# Mutating a minibinder against a methyl-accepting chemotaxis protein

The target is a methyl-accepting chemotaxis protein from Enterobacteriaceae.

Target sequence: KIADIISVIDGIAFQTNILALNAAVEAARAGEQGRGFAVVAGEVRNLAQRSAQAAREIKTLIEDSVGKVDVGSTLVESAGETMAEIVRA

Starting binder sequence: DLVDKIKDAYERVKDIIKEIKKAIKEVKDSKEISPKQKKIFIKLLKKLAEILKKFAKEIKKLIKEFEKNN

Folding the sequences together gives this model.
């Protein structure tokens, strides 16, 4: 079922971003210690950032393919229209 | 067109997994990283590779579903 697969992929993309952020933070801390860790720490950071980027790209592609339903954005636009009506009243 | 874009992203994820495995080996062999930091980097990189492998499997399932429904 496509909807179930998309839901799992979305969860994995979120977890990937969190882990990639953690890896990037640890890499930055290693470089800060000034022990010549910069090259390897930079490579770890680069891979983490590229992984997060790939996860975001796939999530975006999936969101475009499934449709444009964004309940939050729809509600915001509806609230704006309601506010305009109140102002006229 | 969409399926082709998803297939391209799938291959990119597979390539990143290969690069992570190489990076784990480089971290293990590095003389510039303390043993404590090696543990941290390797643990995070292994977890990242594991999650990306699951990601790739789910993307492959999605590609198969789209191809069936074309």
């Amino acid at each position: 079922k496509i909807a179930d697969i998309i839901s799992v992929i979305d969860g994995i993309a979120f977890q990937t971003n969190i882990l990639a952020l953690n890896a990037a933070v640890e890499a930055a801390r290693a470089g800060e210690q000034g022990r010549g860790f910069a090259v390897v720490a930079g490579e770890v950071r680069n891979l983490a950032q590229r992984s997060a980027q790939a996860a975001r790209e796939i999530k975006t592609l999936i969101e475009d393919s499934v449709g444009k339903v964004d309940v939050g954005s729809t509600l915001v636009e509806s609230a704006g229209e309601t506010m305009a009506e109140i102002v006229r009243a | 067109d969409l399926v082709d874009k998803i297939k391209d992203a799938y291959e990119r994820v597979k390539d990143i997994i290969k690069e992570i495995k190489k990076a784990i080996k480089e971290v293990k062999d590095s003389k510039e990283i303390s043993p404590k930091q090696k543990k941290i980097f390797i643990k995070l990189l292994k977890k990242l590779a594991e999650i990306l492998k699951k990601f790739a499997k789910e993307i492959k399932k999605l590609i198969k579903e789209f191809e069936k429904n074309n």

Every structure and outcome here is a computed prediction, and none has been checked by experiment.

## K to S at position 5, F to Y at 55, L to I at 62

Binder K5 rests on target L61, F55 sits among target I9, I12, A13, A55 and I58, and L62 meets target I5, I6, I9 and I62. With these mutations, predicted binding drops, and the starting design stays. The variant cannot be placed reliably. A hydroxyl in the greasy site around position 55 could be costly, but any of the three may be responsible.

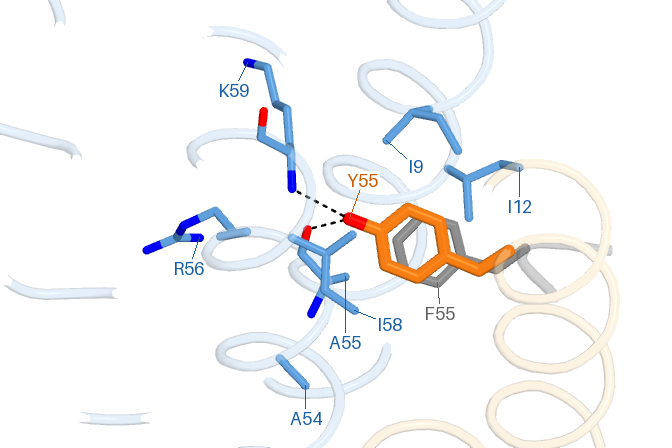
F to Y at position 55 near target I9, I12, A55 and I58, with the old side chain gray, the new one orange and target residues blue. Throughout, dashed lines are the polar contacts of just the one model drawn; only those that persist from model to model count as bonds in the text.

## L to A at position 44

Binder L44 lies against target N22, A23 and E26. The variant's affinity is estimated to be lower than that of the starting design, which is kept. No dependable pose emerges; alanine is probably too short to cover this patch.

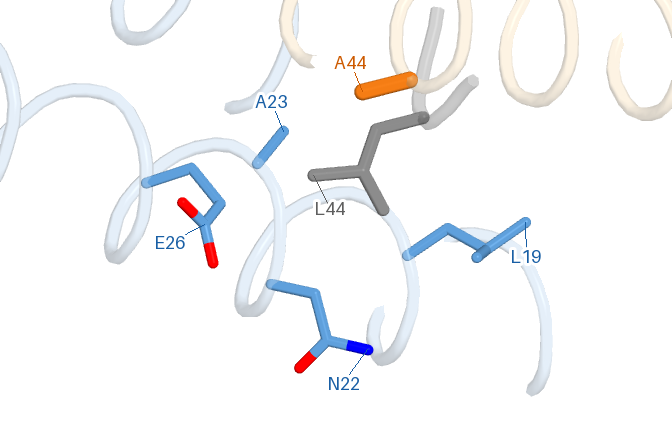
L to A at position 44, with target L19, N22, A23 and E26.

## V to N at position 27, L to M at 45, I to G at 59

Binder V27 grazes target V40 and V44, L45 contacts target V44, and I59 contacts target I58. The mutations are predicted to weaken binding and are dropped. The docking becomes uncertain. Glycine removes a hydrophobic contact and may loosen the helix, though its share is unknown.

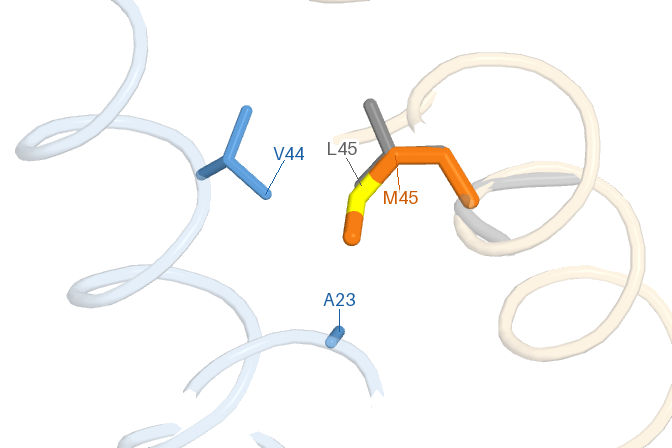
L to M at position 45, overlaid on the earlier pose, with target A23 and V44.

## Q to E at position 37, F to L at 41, L to M at 44

Binder Q37 touches target A30 and F37, F41 spans target E26, A27, A30, A41 and V44, and L44 covers target N22, A23 and E26. Modelled binding rises sharply, and all three mutations are carried forward.

Binder E37 keeps target F37, L41 settles against target F37, V40 and A41, and M44 extends its patch to target L19. Farther away, binder L2 gains target L61 and I62, while a few other contacts lapse. A smaller residue at 41 and a flexible one at 44 may let the helix seat better, but their contributions cannot be separated.

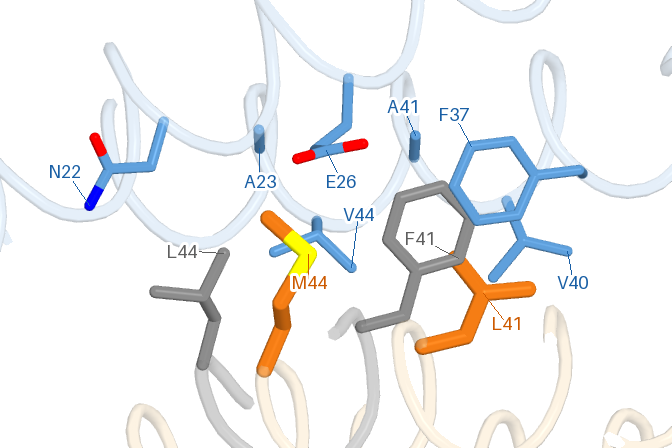
L to M at position 44 and F to L at 41, with target A23, E26, F37, V40 and A41.

## I to A at position 40, L to I at 41, F to V at 55

Binder I40 and L41 share target F37, and F55 now lies among target I9, I12, A54, A55 and I58. Affinity is estimated to be far below that of the best design so far, so the variant is discarded. It has no reliable placement, plausibly because two hydrophobic side chains shrink at once.

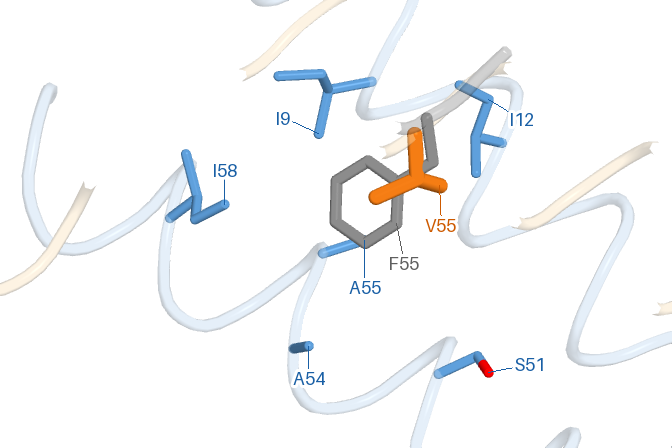
F to V at position 55, overlaid on the earlier pose, with target I9, I12, A55 and I58.

## K to R at position 5, M to L at 44, L to A at 48

Binder K5 touches target L61, M44 covers target L19, N22, A23 and E26, and L48 meets target L19, L47 and A48. These mutations are predicted to weaken binding greatly and are not kept. The pose is uncertain. Reverting 44 while trimming 48 may leave target L19 poorly covered.

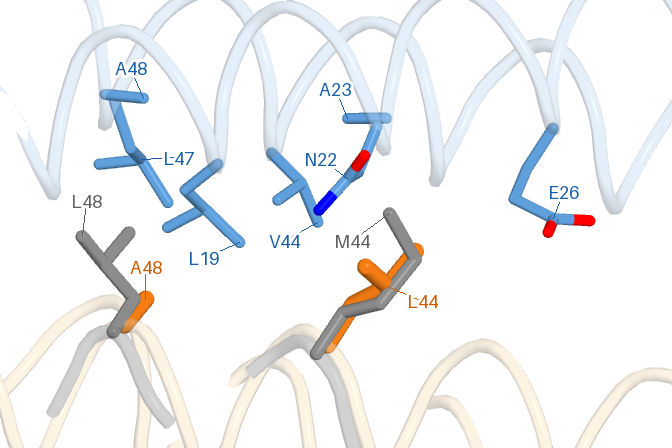
M to L at position 44 and L to A at 48, with target L19, A23, L47 and A48.

## K to Q at position 54

Binder K54 only brushes target I12. With glutamine, predicted binding holds steady, and lysine stays. The contact remains marginal, suggesting that this charge matters little.

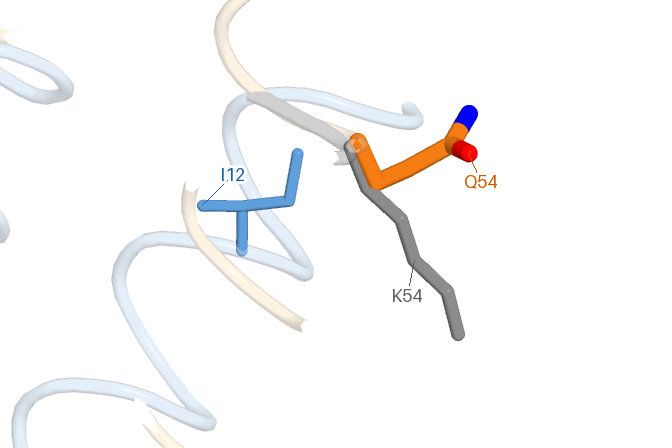
K to Q at position 54, with target I12.

## A to I at position 9

Binder A9 touches target I58. The variant's affinity is estimated to be higher than that of the best design so far, which it replaces. Isoleucine keeps target I58 and also reaches A54 and E57. This mutation stands alone, so the gain is its own, probably from filling space that alanine leaves open.

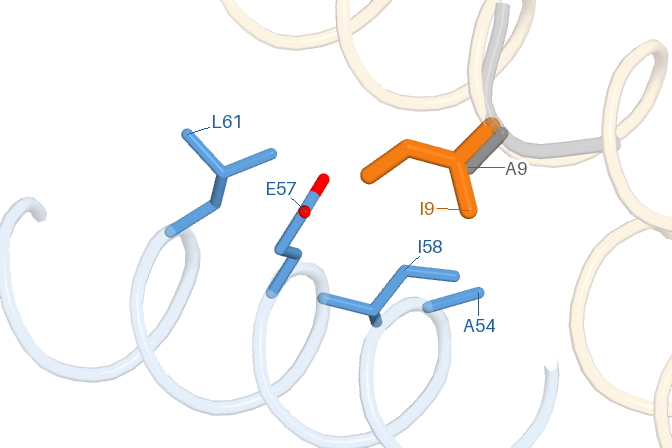
A to I at position 9, with target A54, E57, I58 and L61.

## I to G at position 20, I to L at 33, E to I at 65

Binder I20 skims target L47, loop residue I33 meets target G36, and E65 lies against target I2. The mutations have essentially no predicted effect on binding and are left behind. Binder L33 shifts to target F37, while the other two keep their partners. Contacts gained and lost elsewhere may cancel out.

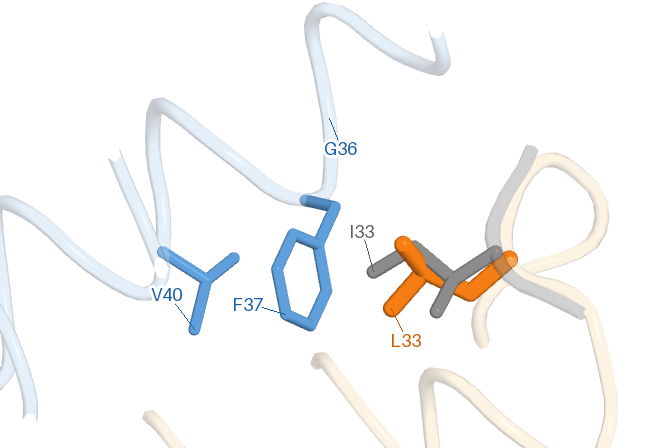
I to L at position 33, with target G36, F37 and V40.

## L to Y at position 2, L to I at 41, F to L at 55

Binder L2 contacts target L61 and I62, L41 contacts target F37, V40 and A41, and F55 occupies its hydrophobic site. Modelled binding falls steeply, and the variant is dropped. No trustworthy pose is found. All three remain largely hydrophobic, so shape seems to matter as well as greasiness.

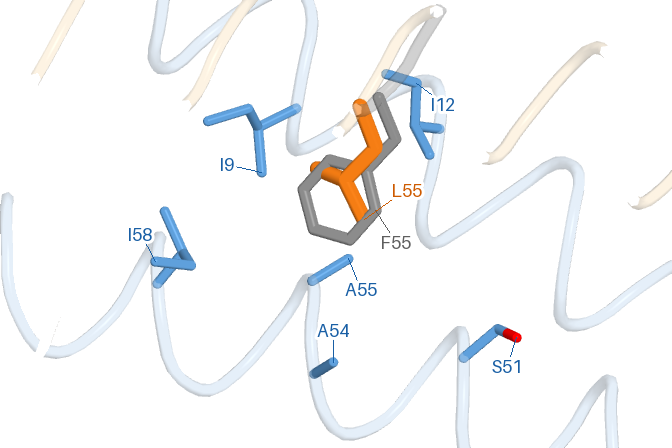
F to L at position 55, with target I9, I12, A55 and I58.

## I to V at position 6, I to R at 9, I to Y at 51

Binder I6 grazes target L61 and I62, I9 covers target A54, E57 and I58, and I51 meets target Q15. Affinity is estimated to be much lower than that of the best design so far, which stands.

Binder V6 and Y51 keep the same partners, and L62 loses target I6. Binder R9 forms a salt bridge with target E57 and retains I58, but gives up A54. The ion pair may be a poor trade for snug hydrophobic packing, although the other mutations could contribute.

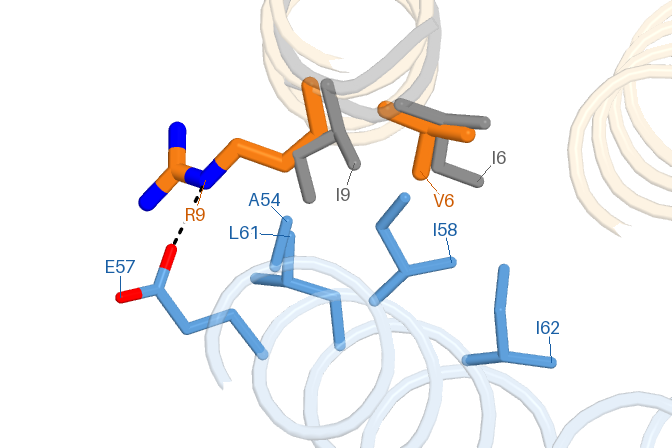
I to R at position 9 and I to V at 6, with target A54, E57, I58, L61 and I62.

## L to I at position 2

Binder L2 rests against target L61 and I62. This mutation is predicted to weaken binding severely and is rejected. The binder can no longer be docked with confidence. Branching next to the backbone may fit badly here, but the contacts do not explain so large an effect.

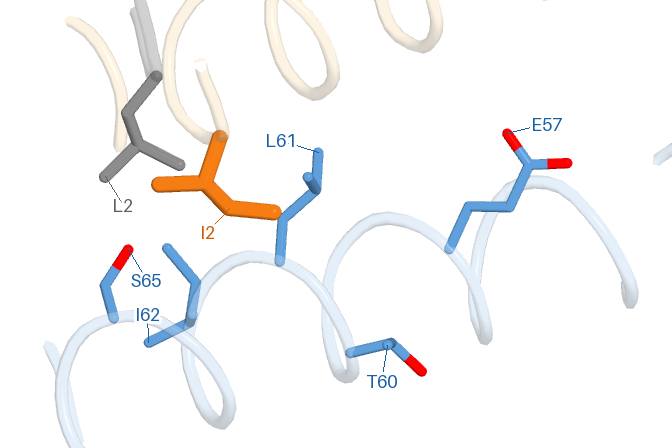
L to I at position 2, overlaid on the earlier pose, with target L61, I62 and S65.

## F to N at position 66

Binder F66 lies against target I2 and I62. With asparagine, predicted binding drops sharply, so phenylalanine stays. Binder N66 makes no lasting contact, and binder E58, K61 and L62 lose target I9, I5 and I2, respectively. The ring probably holds down this end of the helix.

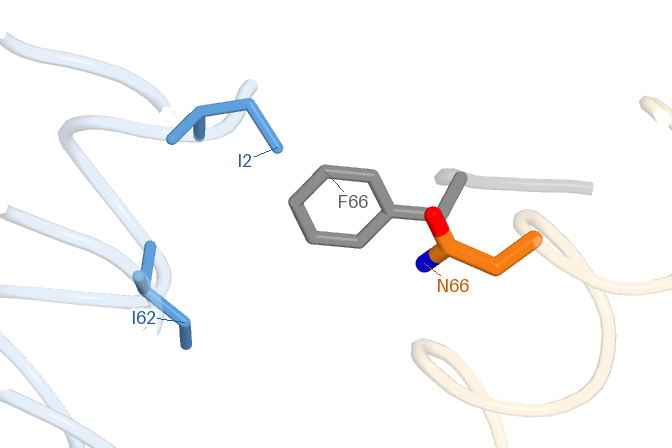
F to N at position 66, with target I2 and I62.

## I to F at position 6, K to M at 47, L to I at 52

Binder I6 brushes target L61 and I62, K47 brushes target L19, and L52 contacts target S51. Affinity is estimated to be lower than that of the best design so far, and the variant is set aside.

Binder F6 now presses against target I58, L61 and I62, while M47 and I52 keep the old contacts. However, binder M44 loses target L19, and binder L62 loses target I2 and I6. The added bulk may displace useful packing.

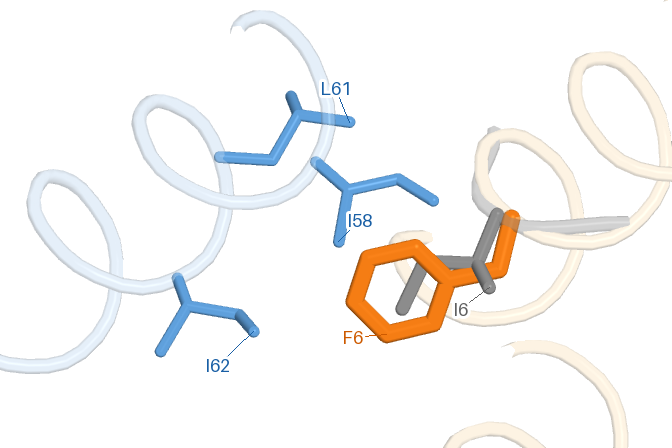
I to F at position 6, with target I58, L61 and I62.

## A to L at position 23, I to L at 51, L to D at 52

Binder A23 has no consistent partner, I51 touches target Q15, and L52 touches target S51. The mutations are predicted to improve binding, and all are carried forward.

Binder L23 reaches target V40 and E43, L51 spreads across target I12, Q15 and T16, and D52 hydrogen-bonds to target S51. Binder I6 and K47 also settle onto target I58 and L19, respectively. Broader packing and a polar partner for the serine could both help, but neither is isolated.

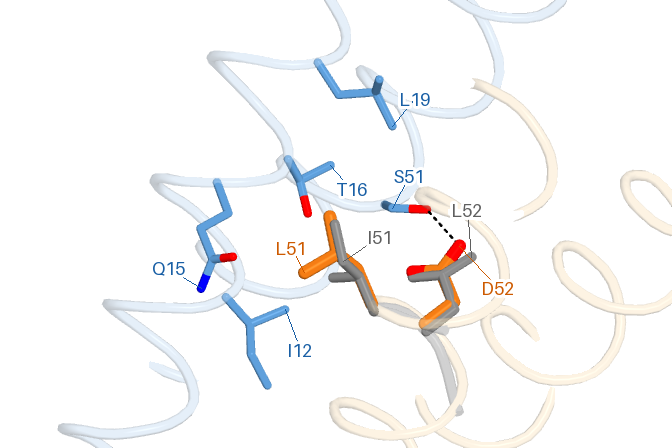
I to L at position 51 and L to D at 52, with target I12, Q15, T16 and S51.

## L to N at position 2, K to R at 5, E to Q at 19

Binder L2 now meets target L61 and S65, K5 meets target L61, and E19 lies against target L47 while forming a salt bridge with R50. Modelled binding is about unchanged, and the mutations are not adopted.

Binder N2 hydrogen-bonds to target S65 and the backbone of L61. Binder R5 and Q19 keep their packing, and a hydrogen bond to target R50 replaces the salt bridge. Polar contacts apparently can substitute for leucine at position 2, at least in this combination.

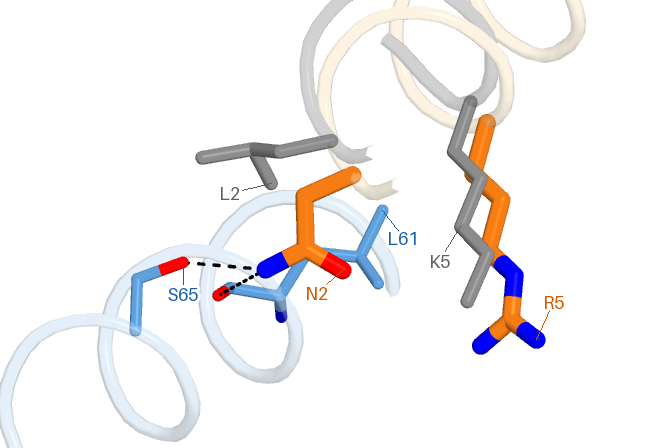
L to N at position 2 and K to R at 5, with target L61 and S65.

## I to K at position 16, E to Q at 37, E to D at 65

Binder I16, E37 and E65 contact target R50, F37 and I2, respectively. Affinity is estimated to be lower than that of the best design so far, so the variant is dropped.

Binder K16 lies along target L47, R50 and S51, hydrogen-bonding to S51 and the L47 backbone. Binder Q37 keeps its partner, but D65 only skims target K1, I2 and I5. Binder I9 loses target A54, and E19 loses target L47. These losses, or a positive charge beside target R50, may outweigh the new bonds.

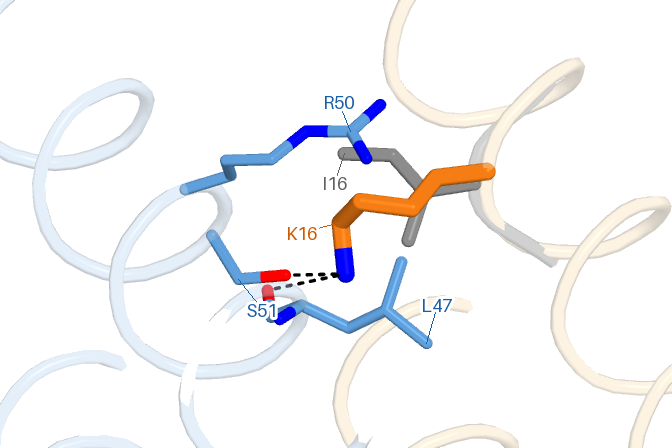
I to K at position 16, with target L47, R50 and S51.

## What this target wants from a binder

The best design overall carries I9, L23, E37, L41, M44, L51 and D52. It has a confidently modelled interface and is predicted to bind far better than the start.

Final binder sequence: DLVDKIKDIYERVKDIIKEIKKLIKEVKDSKEISPKEKKILIKMLKKLAELDKKFAKEIKKLIKEFEKNN

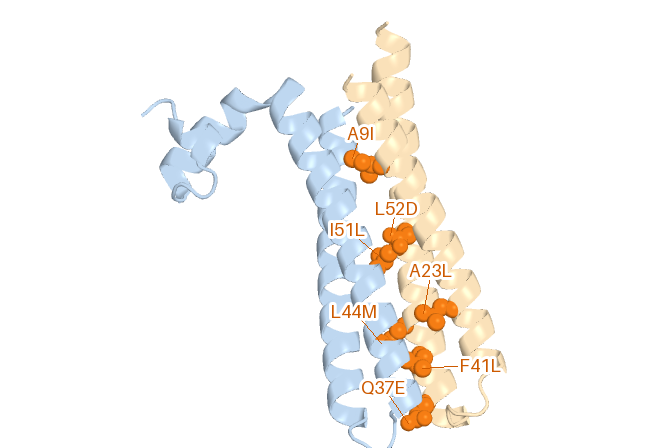
The final complex, with the target pale blue, the binder pale orange and side chains that differ from the start as orange spheres.

The predictions favor a long, closely fitted hydrophobic face. Single mutations give the clearest evidence: binder position 9 prefers isoleucine to alanine against target A54, E57 and I58, position 44 needs more reach than alanine near target A23 and E26, and position 66 favors phenylalanine over asparagine against target I2 and I62. Position 2 disfavors isoleucine, though it appears to accept asparagine.

Combined mutations suggest, less firmly, keeping binder F55 among target I9, I12 and I58, L41 by target F37, M44 and L48 around target L19, and leucines at 23 and 51. Polar groups seem best placed opposite polar partners, as with binder D52 at target S51 and E19 at target R50.

The predictions argue against shrinking central hydrophobic residues, adding bulk at position 6, or putting positive charges at 9 and 16, although those last three changes were only made alongside others. A new salt bridge or hydrogen bond does not by itself mean better predicted binding.